# Nanobody recognition of a four-helix bundle protein

The target is a four-helix bundle protein from Ignavibacteria.

Target sequence: MDKQQLLNRTKIFALEIINFVSLLPNNNVGNIISRQILKSGTSIGANYRAACRAKSKDDFRYKIKIVEEEADETLYWLQLIFESKILTDVLVEKLIKEADELTAIFTSISKTSRNS

Starting nanobody, numbered sequentially rather than by an antibody scheme: QVQLQESGGGLVAAGGSLRLSCAASGNISSIAMTGWYRQAPGKERELVASIFKTGYTYYADSVKGRFTISRDNAKNTVYLAMASLKPEDTAVYYCAAYIRPTGDNYRLSGDSGLYWGQGTQVTVSS

The two are predicted to dock like this:
């Protein structure tokens, strides 16, 4: 997967998260989780974009670590939503799978950047 | 409470087209998302396409470029235009409307806020 493909994939994921939060319950739990996942889910692409513009290898490694953390946090929120039965629709399962794949991708990029 | 009525299913040759309709009645102003799902014999139900109240649309990879979901707000109807149909599209197609839960009114039966139609059969012959 090249850089431009991953930039696009993370943007698409952010758009999916933006629309997904509109399905969470309109109550304290739903509103709190919506805020958290909206922030972490959209930050994946935003920080990857910043990593692609890094001025040094150290700057790149630092920013990629942030992307990895945001992806993993987003995966966690989605798993909580599903496992708590707040929302168990097939759409949530698809988002969990994508968040897990993004986490794995950025973990691999982070490891590779440390070895170079 | 929301009631959904699907129509437009039938038998069609491979490469053909159909348009499914999902007419909604009742508390329709509360619908946050309407989706089309399908279930083939021996398979799990899968999401095919959905349309959000905002107009955002989602498509499963297997139908991208062939299916189009749309909404007519004047008729309270969501459509699924299916083109370039393949035998593997053969399934019962269900319309579902999602209503956001509010307050502490969670359903104890494990209901996810989805209201389902009765389904319409689509059969694509080779």
């Amino acid at each position: 997967m090249d850089k431009q493909q991953l930039l696009n994939r993370t943007k698409i994921f952010a758009l999916e998260i933006i629309n997904f939060v509109s399905l969470l319950p309109n109550n304290n739990v739903g509103n709190i989780i919506s805020r958290q996942i909206l922030k972490s889910g959209t930050s994946i692409g935003a920080n990857y974009r910043a990593a692609c513009r890094a001025k040094s290898k150290d700057d790149f490694r630092y920013k990629i670590k942030i992307v990895e953390e945001e992806a993993d946090e987003t995966l966690y929120w989605l798993q909580l939503i599903f496992e708590s039965k707040i929302l168990t629709d097939v759409l949530v399962e698809k988002l969990i799978k994508e968040a897990d794949e993004l986490t794995a991708i950025f973990t691999s990029i982070s490891k590779t950047s440390r070895n170079s | 409470q929301v009631q959904l009525q699907e129509s437009g299913g039938g038998l069609v040759a491979a490469g053909g087209s159909l348009r499914l309709s999902c007419a909604a009645s009742g508390n329709i102003s509360s619908i946050a998302m309407t989706g089309w799902y399908r279930q083939a014999p021996g398979k799990e139900r899968e999401l095919v396409a959905s349309i959000f109240k905002t107009g955002y649309t989602y498509y499963a990879d297997s139908v991208k470029g062939r299916f189009t979901i749309s909404r007519d707000n004047a008729k309270n109807t969501v459509y699924l235009a299916m083109a370039s149909l393949k035998p593997e599209d053969t399934a019962v197609y269900y319309c579902a409307a999602y209503i956001r839960p509010t307050g502490d009114n969670y359903r104890l039966s494990g209901d996810s806020g989805l209201y389902w139609g009765q389904g319409t059969q689509v059969t694509v012959s080779s």

Every structure described here, and every gain, loss or lack of change, is estimated by computation rather than measured.

## Step 1: Tyr56→Val, Gly103→Glu, Tyr106→Ser

With these substitutions, the nanobody scores far below the starting design, which remains the baseline. In the baseline, CDR2's Tyr56 rests against target Asn19. In CDR3, Tyr106 covers target Pro25, and both it and the Gly103 backbone hydrogen-bond to target Asn27. The variant cannot be placed reliably, perhaps because losing both aromatic rings weakens separate patches at once.

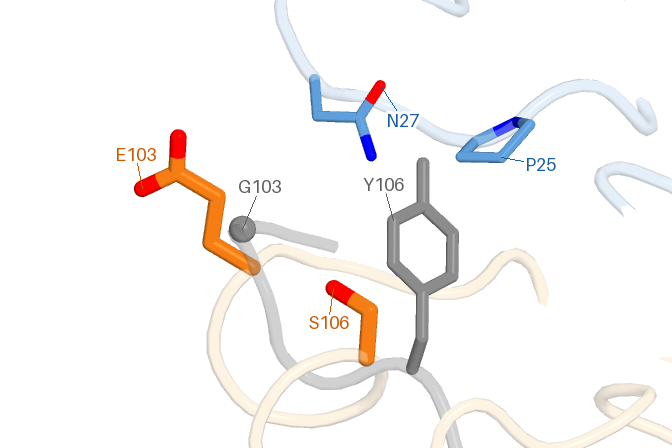
Tyr106→Ser and Gly103→Glu beside target Pro25 and Asn27, with old side chains gray, new ones orange and target residues blue. The close-ups each come from a single predicted structure, whose polar contacts are dashed; the discussion ignores those that don't recur across predictions.

## Step 2: Met33→Gln, Tyr56→Leu

Predicted binding is weaker with this pair. Met33, in CDR1, normally meets Leu23 on a target helix, near the contact between binder Tyr56 and target Asn19. Glutamine's polar amide may suit leucine poorly, but the new binding mode is uncertain and either substitution could be responsible.

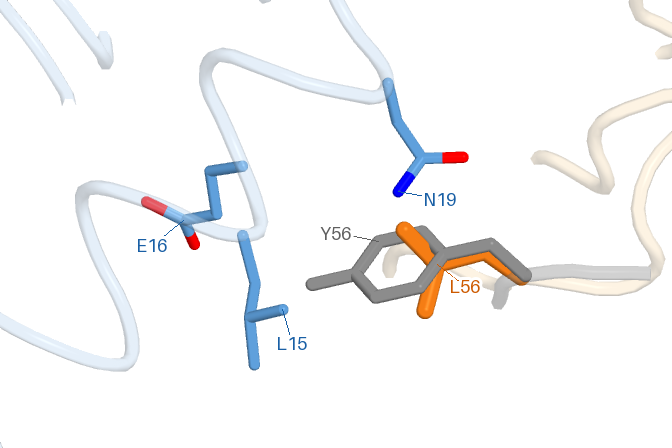
Tyr56→Leu near target Leu15, Glu16 and Asn19.

## Step 3: Leu108→Val

Computed binding holds about level, and the baseline stands. Neither side chain at this CDR3 position keeps contact with the target, which probably explains the tolerance. Framework Leu47 newly meets target Val90, without evident benefit.

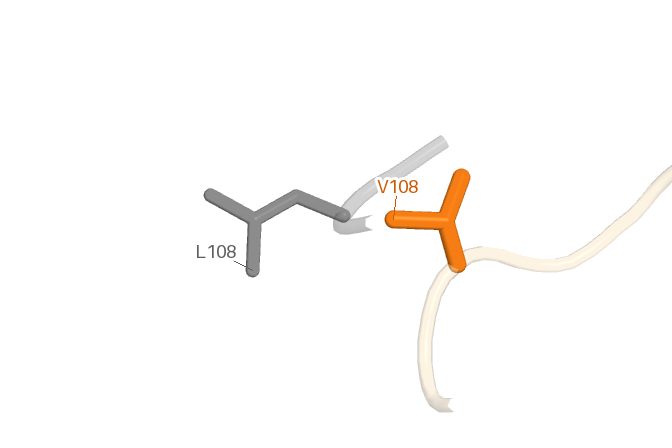
Leu108→Val, with no target residue near enough to draw.

## Step 4: Pro101→Glu

This variant ranks about even with the baseline and is not kept. Like proline, glutamate lies against target Pro25 and forms a main-chain hydrogen bond with target Asn26. The pairing of CDR3 with this target loop therefore seems not to require proline's ring.

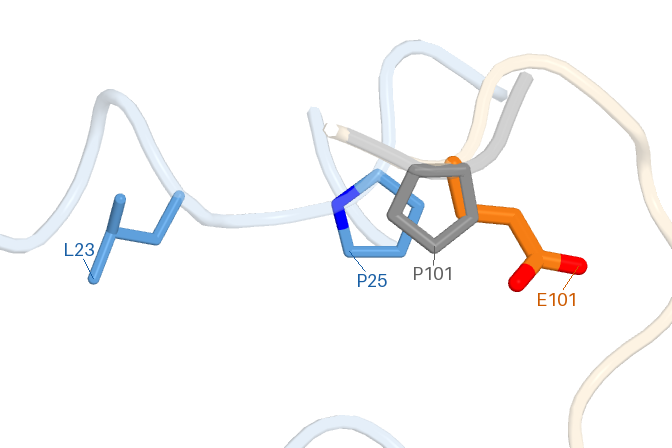
Pro101→Glu beside target Leu23 and Pro25.

## Step 5: Phe52→Tyr, Tyr56→Lys, Arg100→Leu, Ser112→Tyr

The combination underperforms heavily in silico. In the baseline, CDR2's Phe52 covers target Asn19 and Leu23, CDR3's Arg100 hydrogen-bonds to the backbone of target Leu24, and binder Ser112 is peripheral. The variant makes CDR2 more polar and removes arginine's side-chain donors. Either could hurt, but no dependable complex emerges to distinguish them.

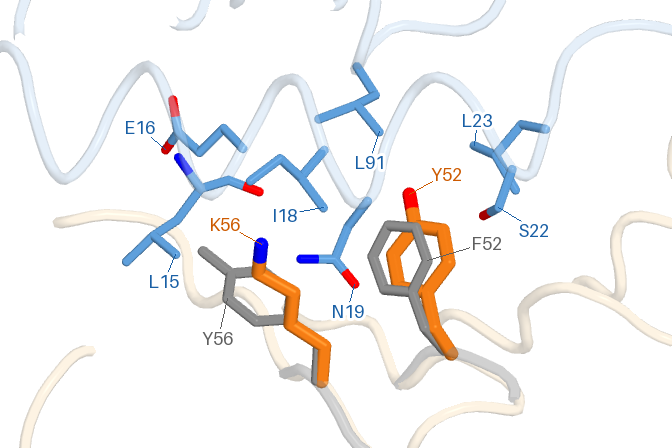
Phe52→Tyr and Tyr56→Lys, overlaid on the earlier design's pose, near target Glu16, Asn19 and Leu23.

## Step 6: Tyr98→His

Predicted binding is stronger, and His98 enters the baseline. This CDR3 residue still touches target Leu23 and hydrogen-bonds to its backbone, but no longer reaches target Leu87. Meanwhile, binder Leu47 and Tyr56 gain contacts with target Val90 and Glu16, respectively. The smaller ring may let the surrounding surfaces settle together.

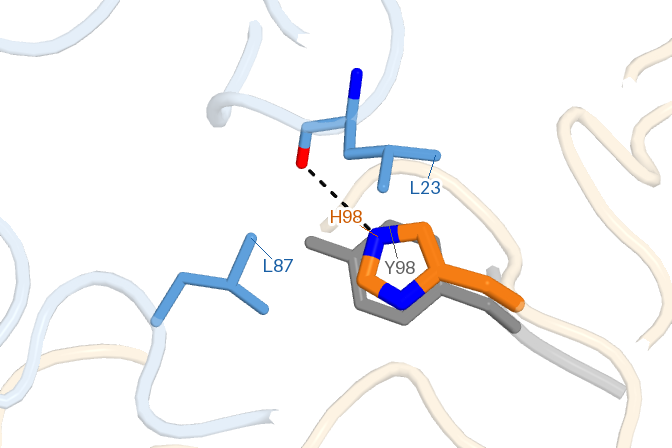
Tyr98→His with target Leu23 and Leu87.

## Step 7: Arg100→His

Computed binding goes down. Arginine bonds to the backbone of target Leu24 and leans on target Asn26, whereas histidine only grazes them, probably because it is too short. A new hydrogen bond from binder His98 to target Asp89 does not compensate.

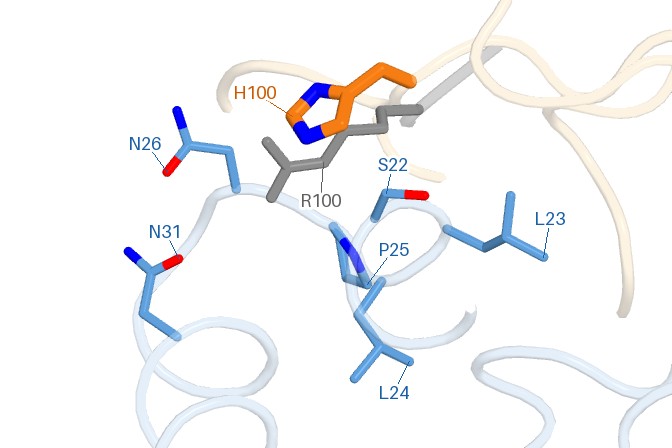
Arg100→His near target Ser22, Leu24 and Asn26.

## Step 8: His98→Ile, Leu108→Val

The pair outperforms the baseline in silico, and both substitutions are kept. Binder Ile98 gives up the backbone hydrogen bond but nestles against target Leu23 and Asp89. Binder Val108 makes no lasting contact and is neutral alone in step 3, so packing at position 98 is the likelier cause.

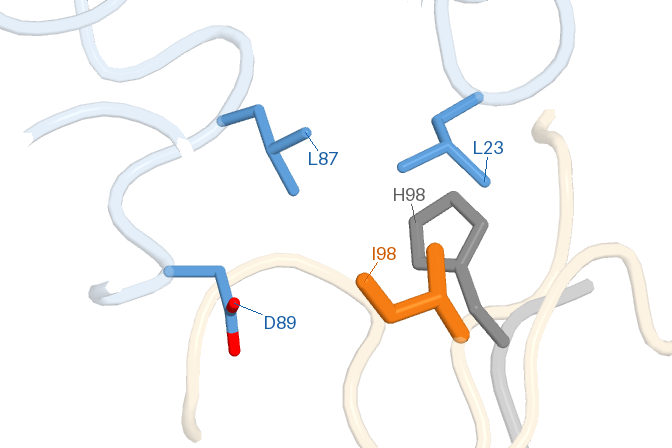
His98→Ile among target Leu23, Leu87 and Asp89.

## Step 9: Ile98→Glu, Arg100→His, Asp104→Arg, Ser112→Thr

These CDR3 substitutions rank far worse, and the nanobody's orientation becomes uncertain. Binder Glu98 would put a negative charge beside the target's nonpolar Leu23 and acidic Asp89, a plausible penalty. However, Arg100→His is already unfavorable alone, and the individual effects cannot be separated.

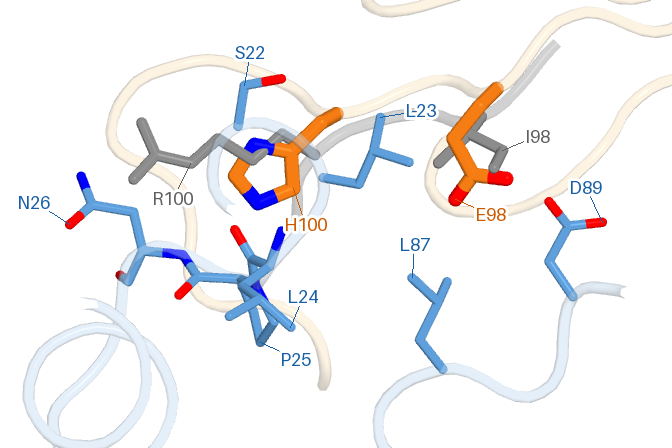
Arg100→His and Ile98→Glu near target Leu23, Leu24, Asn26 and Asp89.

## Step 10: Asp104→Tyr

The variant scores below the baseline. Neither aspartate nor tyrosine at this CDR3 position engages the target consistently, so the contacts do not explain the decline.

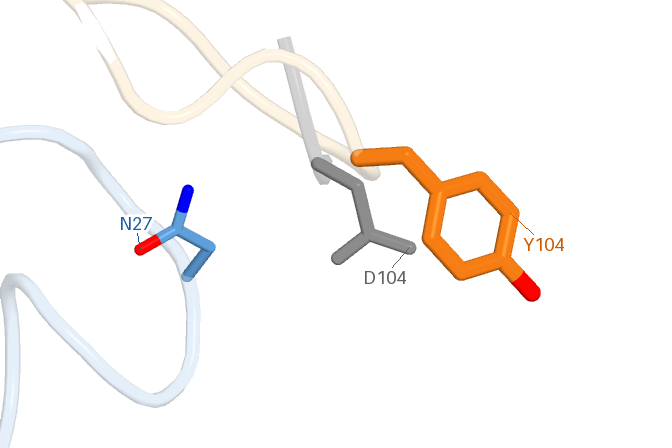
Asp104→Tyr near target Asn27.

## Step 11: Tyr58→Ile, Ile98→His, Asp104→Tyr

Computed binding goes up, making this the baseline. In CDR2, Tyr58 touches and hydrogen-bonds to target Lys94; isoleucine trades that bond for packing across the target's helical Glu16, Leu91 and Lys94. Binder Met33 now reaches target Leu91, binder Phe52 meets target Phe20, and binder Arg100 bonds to target Asn31, although framework Leu47 leaves target Val90.

Binder His98 retains contact with target Leu23, while binder Tyr104 still lacks a stable partner. Because the other substitutions run against steps 8 and 10, a closer fit around Ile58 is a reasonable inference, though it is never tested alone.

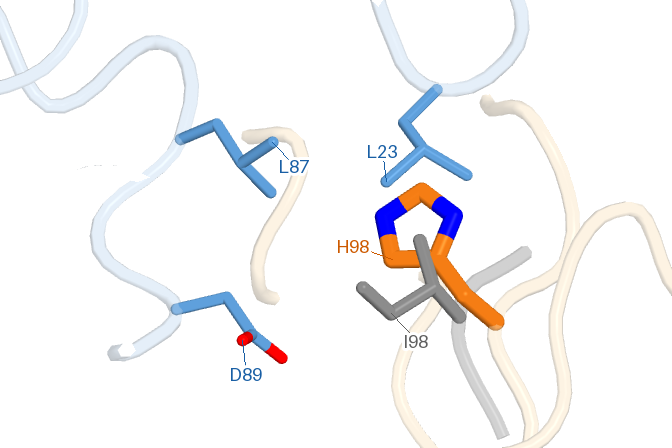
Ile98→His with target Leu23, Leu87 and Asp89.

## Step 12: Tyr56→Phe, Ile58→Phe, His98→Arg

Predicted binding is much weaker. Binder Phe56 preserves tyrosine's contacts, and binder Phe58 exchanges target Lys94 for Leu95. Binder Arg98 even forms a salt bridge with target Asp89. Yet binder Met33 and Tyr37 lose their packing against target Leu91 and Asp89, respectively, and binder Asp111 loses its bond to the backbone of target Thr88. The bulkier residues may wedge the surfaces apart.

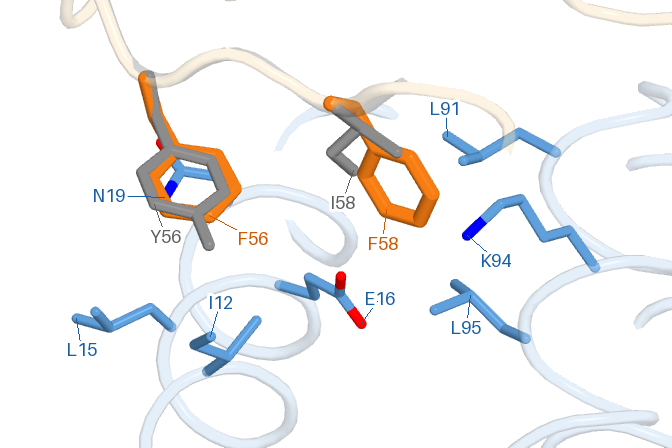
Tyr56→Phe and Ile58→Phe near target Glu16, Asn19, Leu91, Lys94 and Leu95.

## Step 13: Phe52→Ser, Ser109→Phe

This pair scores far below the baseline and yields no well-defined complex. Binder Phe52 spans target Asn19, Phe20 and Leu23, a surface too broad for serine. CDR3's Ser109 only brushes target Lys85 and Ile86. Lost aromatic packing is a likely cost, though crowding by Phe109 could contribute.

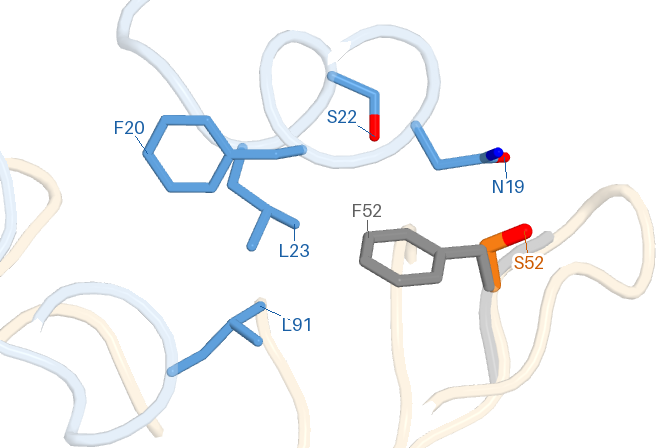
Phe52→Ser, overlaid on the earlier design's pose, with target Asn19, Phe20 and Leu23.

## Step 14: Met33→Ile, Ser109→Asn

Computed binding goes down sharply. The binder's flexible Met33 bridges target Leu23 and Leu91, which shorter, branched isoleucine may fail to do. The variant's geometry is unresolved, however, and an effect of replacing binder Ser109 cannot be excluded.

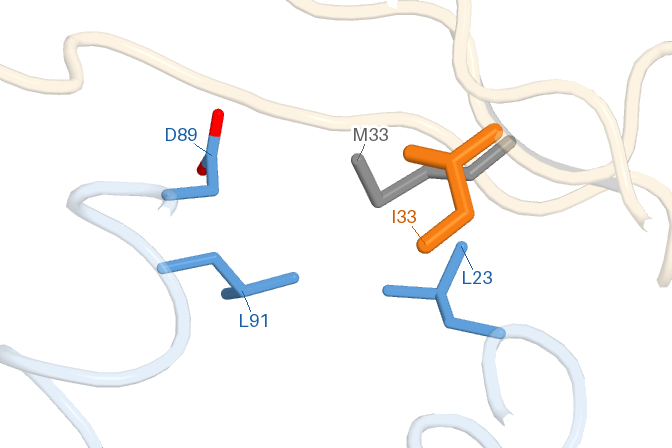
Met33→Ile near target Leu23, Asp89 and Leu91.

## Step 15: Phe52→Ile, Tyr56→Thr, Arg100→Gln, Gly110→Leu

The variant ranks far worse, with no trustworthy placement on the target. It removes both CDR2 rings covering target Asn19, along with the arginine that bonds to target Leu24 and Asn31. It also adds bulk where CDR3's Gly110 pairs with the backbone of target Ile86. Several penalties may be accumulating.

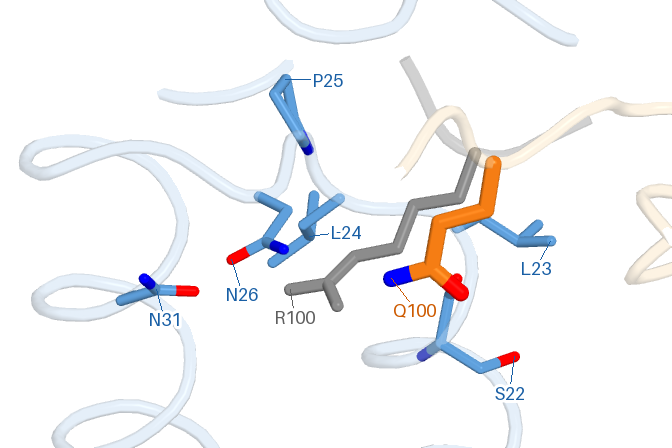
Arg100→Gln, overlaid on the earlier design's pose, near target Leu24, Asn26 and Asn31.

## Step 16: Lys53→Ala, Ile99→Thr, Asn105→Ser, Gly110→Ala

This set scores above the baseline and is kept. Binder Ala110 preserves the main-chain bond to target Ile86 and adds packing against target Leu87. The backbone of binder Ser105 bonds to target Asn27, which binder Tyr104 now touches. Binder positions 53 and 99 have no persistent target contact before or after. Binder Arg100 releases target Leu24, Asn26 and Asn31, suggesting that CDR3 redistributes its grip, with no single substitution clearly responsible.

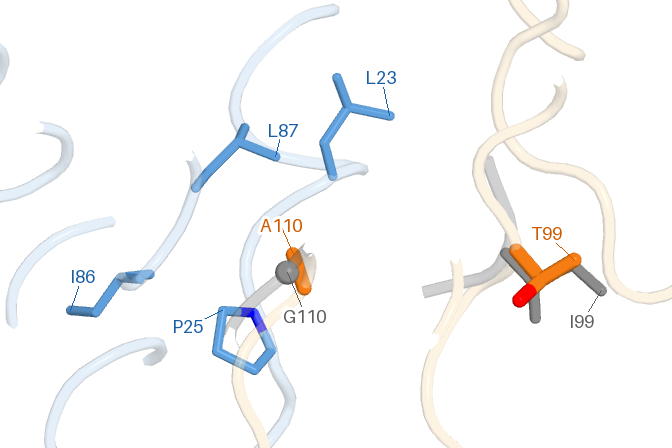
Gly110→Ala and Ile99→Thr with target Leu23, Pro25, Ile86 and Leu87.

## The resulting design

The best design is that of step 16, which ranks far better than the start. It carries Lys53→Ala, Tyr58→Ile, Tyr98→His, Ile99→Thr, Asp104→Tyr, Asn105→Ser, Leu108→Val and Gly110→Ala.

Final sequence: QVQLQESGGGLVAAGGSLRLSCAASGNISSIAMTGWYRQAPGKERELVASIFATGYTIYADSVKGRFTISRDNAKNTVYLAMASLKPEDTAVYYCAAHTRPTGYSYRVSADSGLYWGQGTQVTVSS

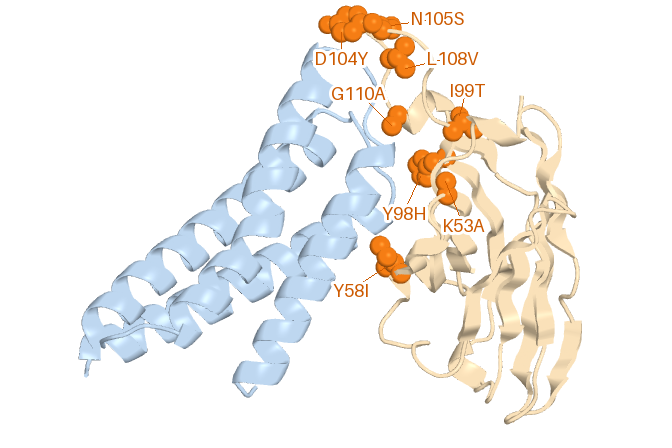
The final complex, with the target pale blue, the binder pale orange and side chains that differ from the start as orange spheres.

## What this target wants

On the target's helices, the predictions favor close packing: binder Met33 against target Leu23 and Leu91, aromatic rings at binder positions 52 and 56 around target Asn19, and compact binder Ile58 beside target Leu91. Binder position 98 suits a medium-sized residue, histidine or isoleucine, between target Leu23 and Asp89. Binder Thr54 and Tyr37 add hydrogen bonds to target Asn19 and Asp89, respectively.

On the target's loops, the predictions favor hydrogen bonds involving backbone atoms. Binder Tyr104 and Ser105 engage target Asn26–Asn28, although that tyrosine is unfavorable when introduced alone. The binder's small Ser109 and Ala110, followed by Asp111, track target Ile86–Thr88.

The predictions argue against replacing binder Met33, removing the rings at 52 and 56, or placing a charge at 98, though all of this evidence comes from combined substitutions. Shortening binder Arg100 to histidine weakens predicted binding even alone.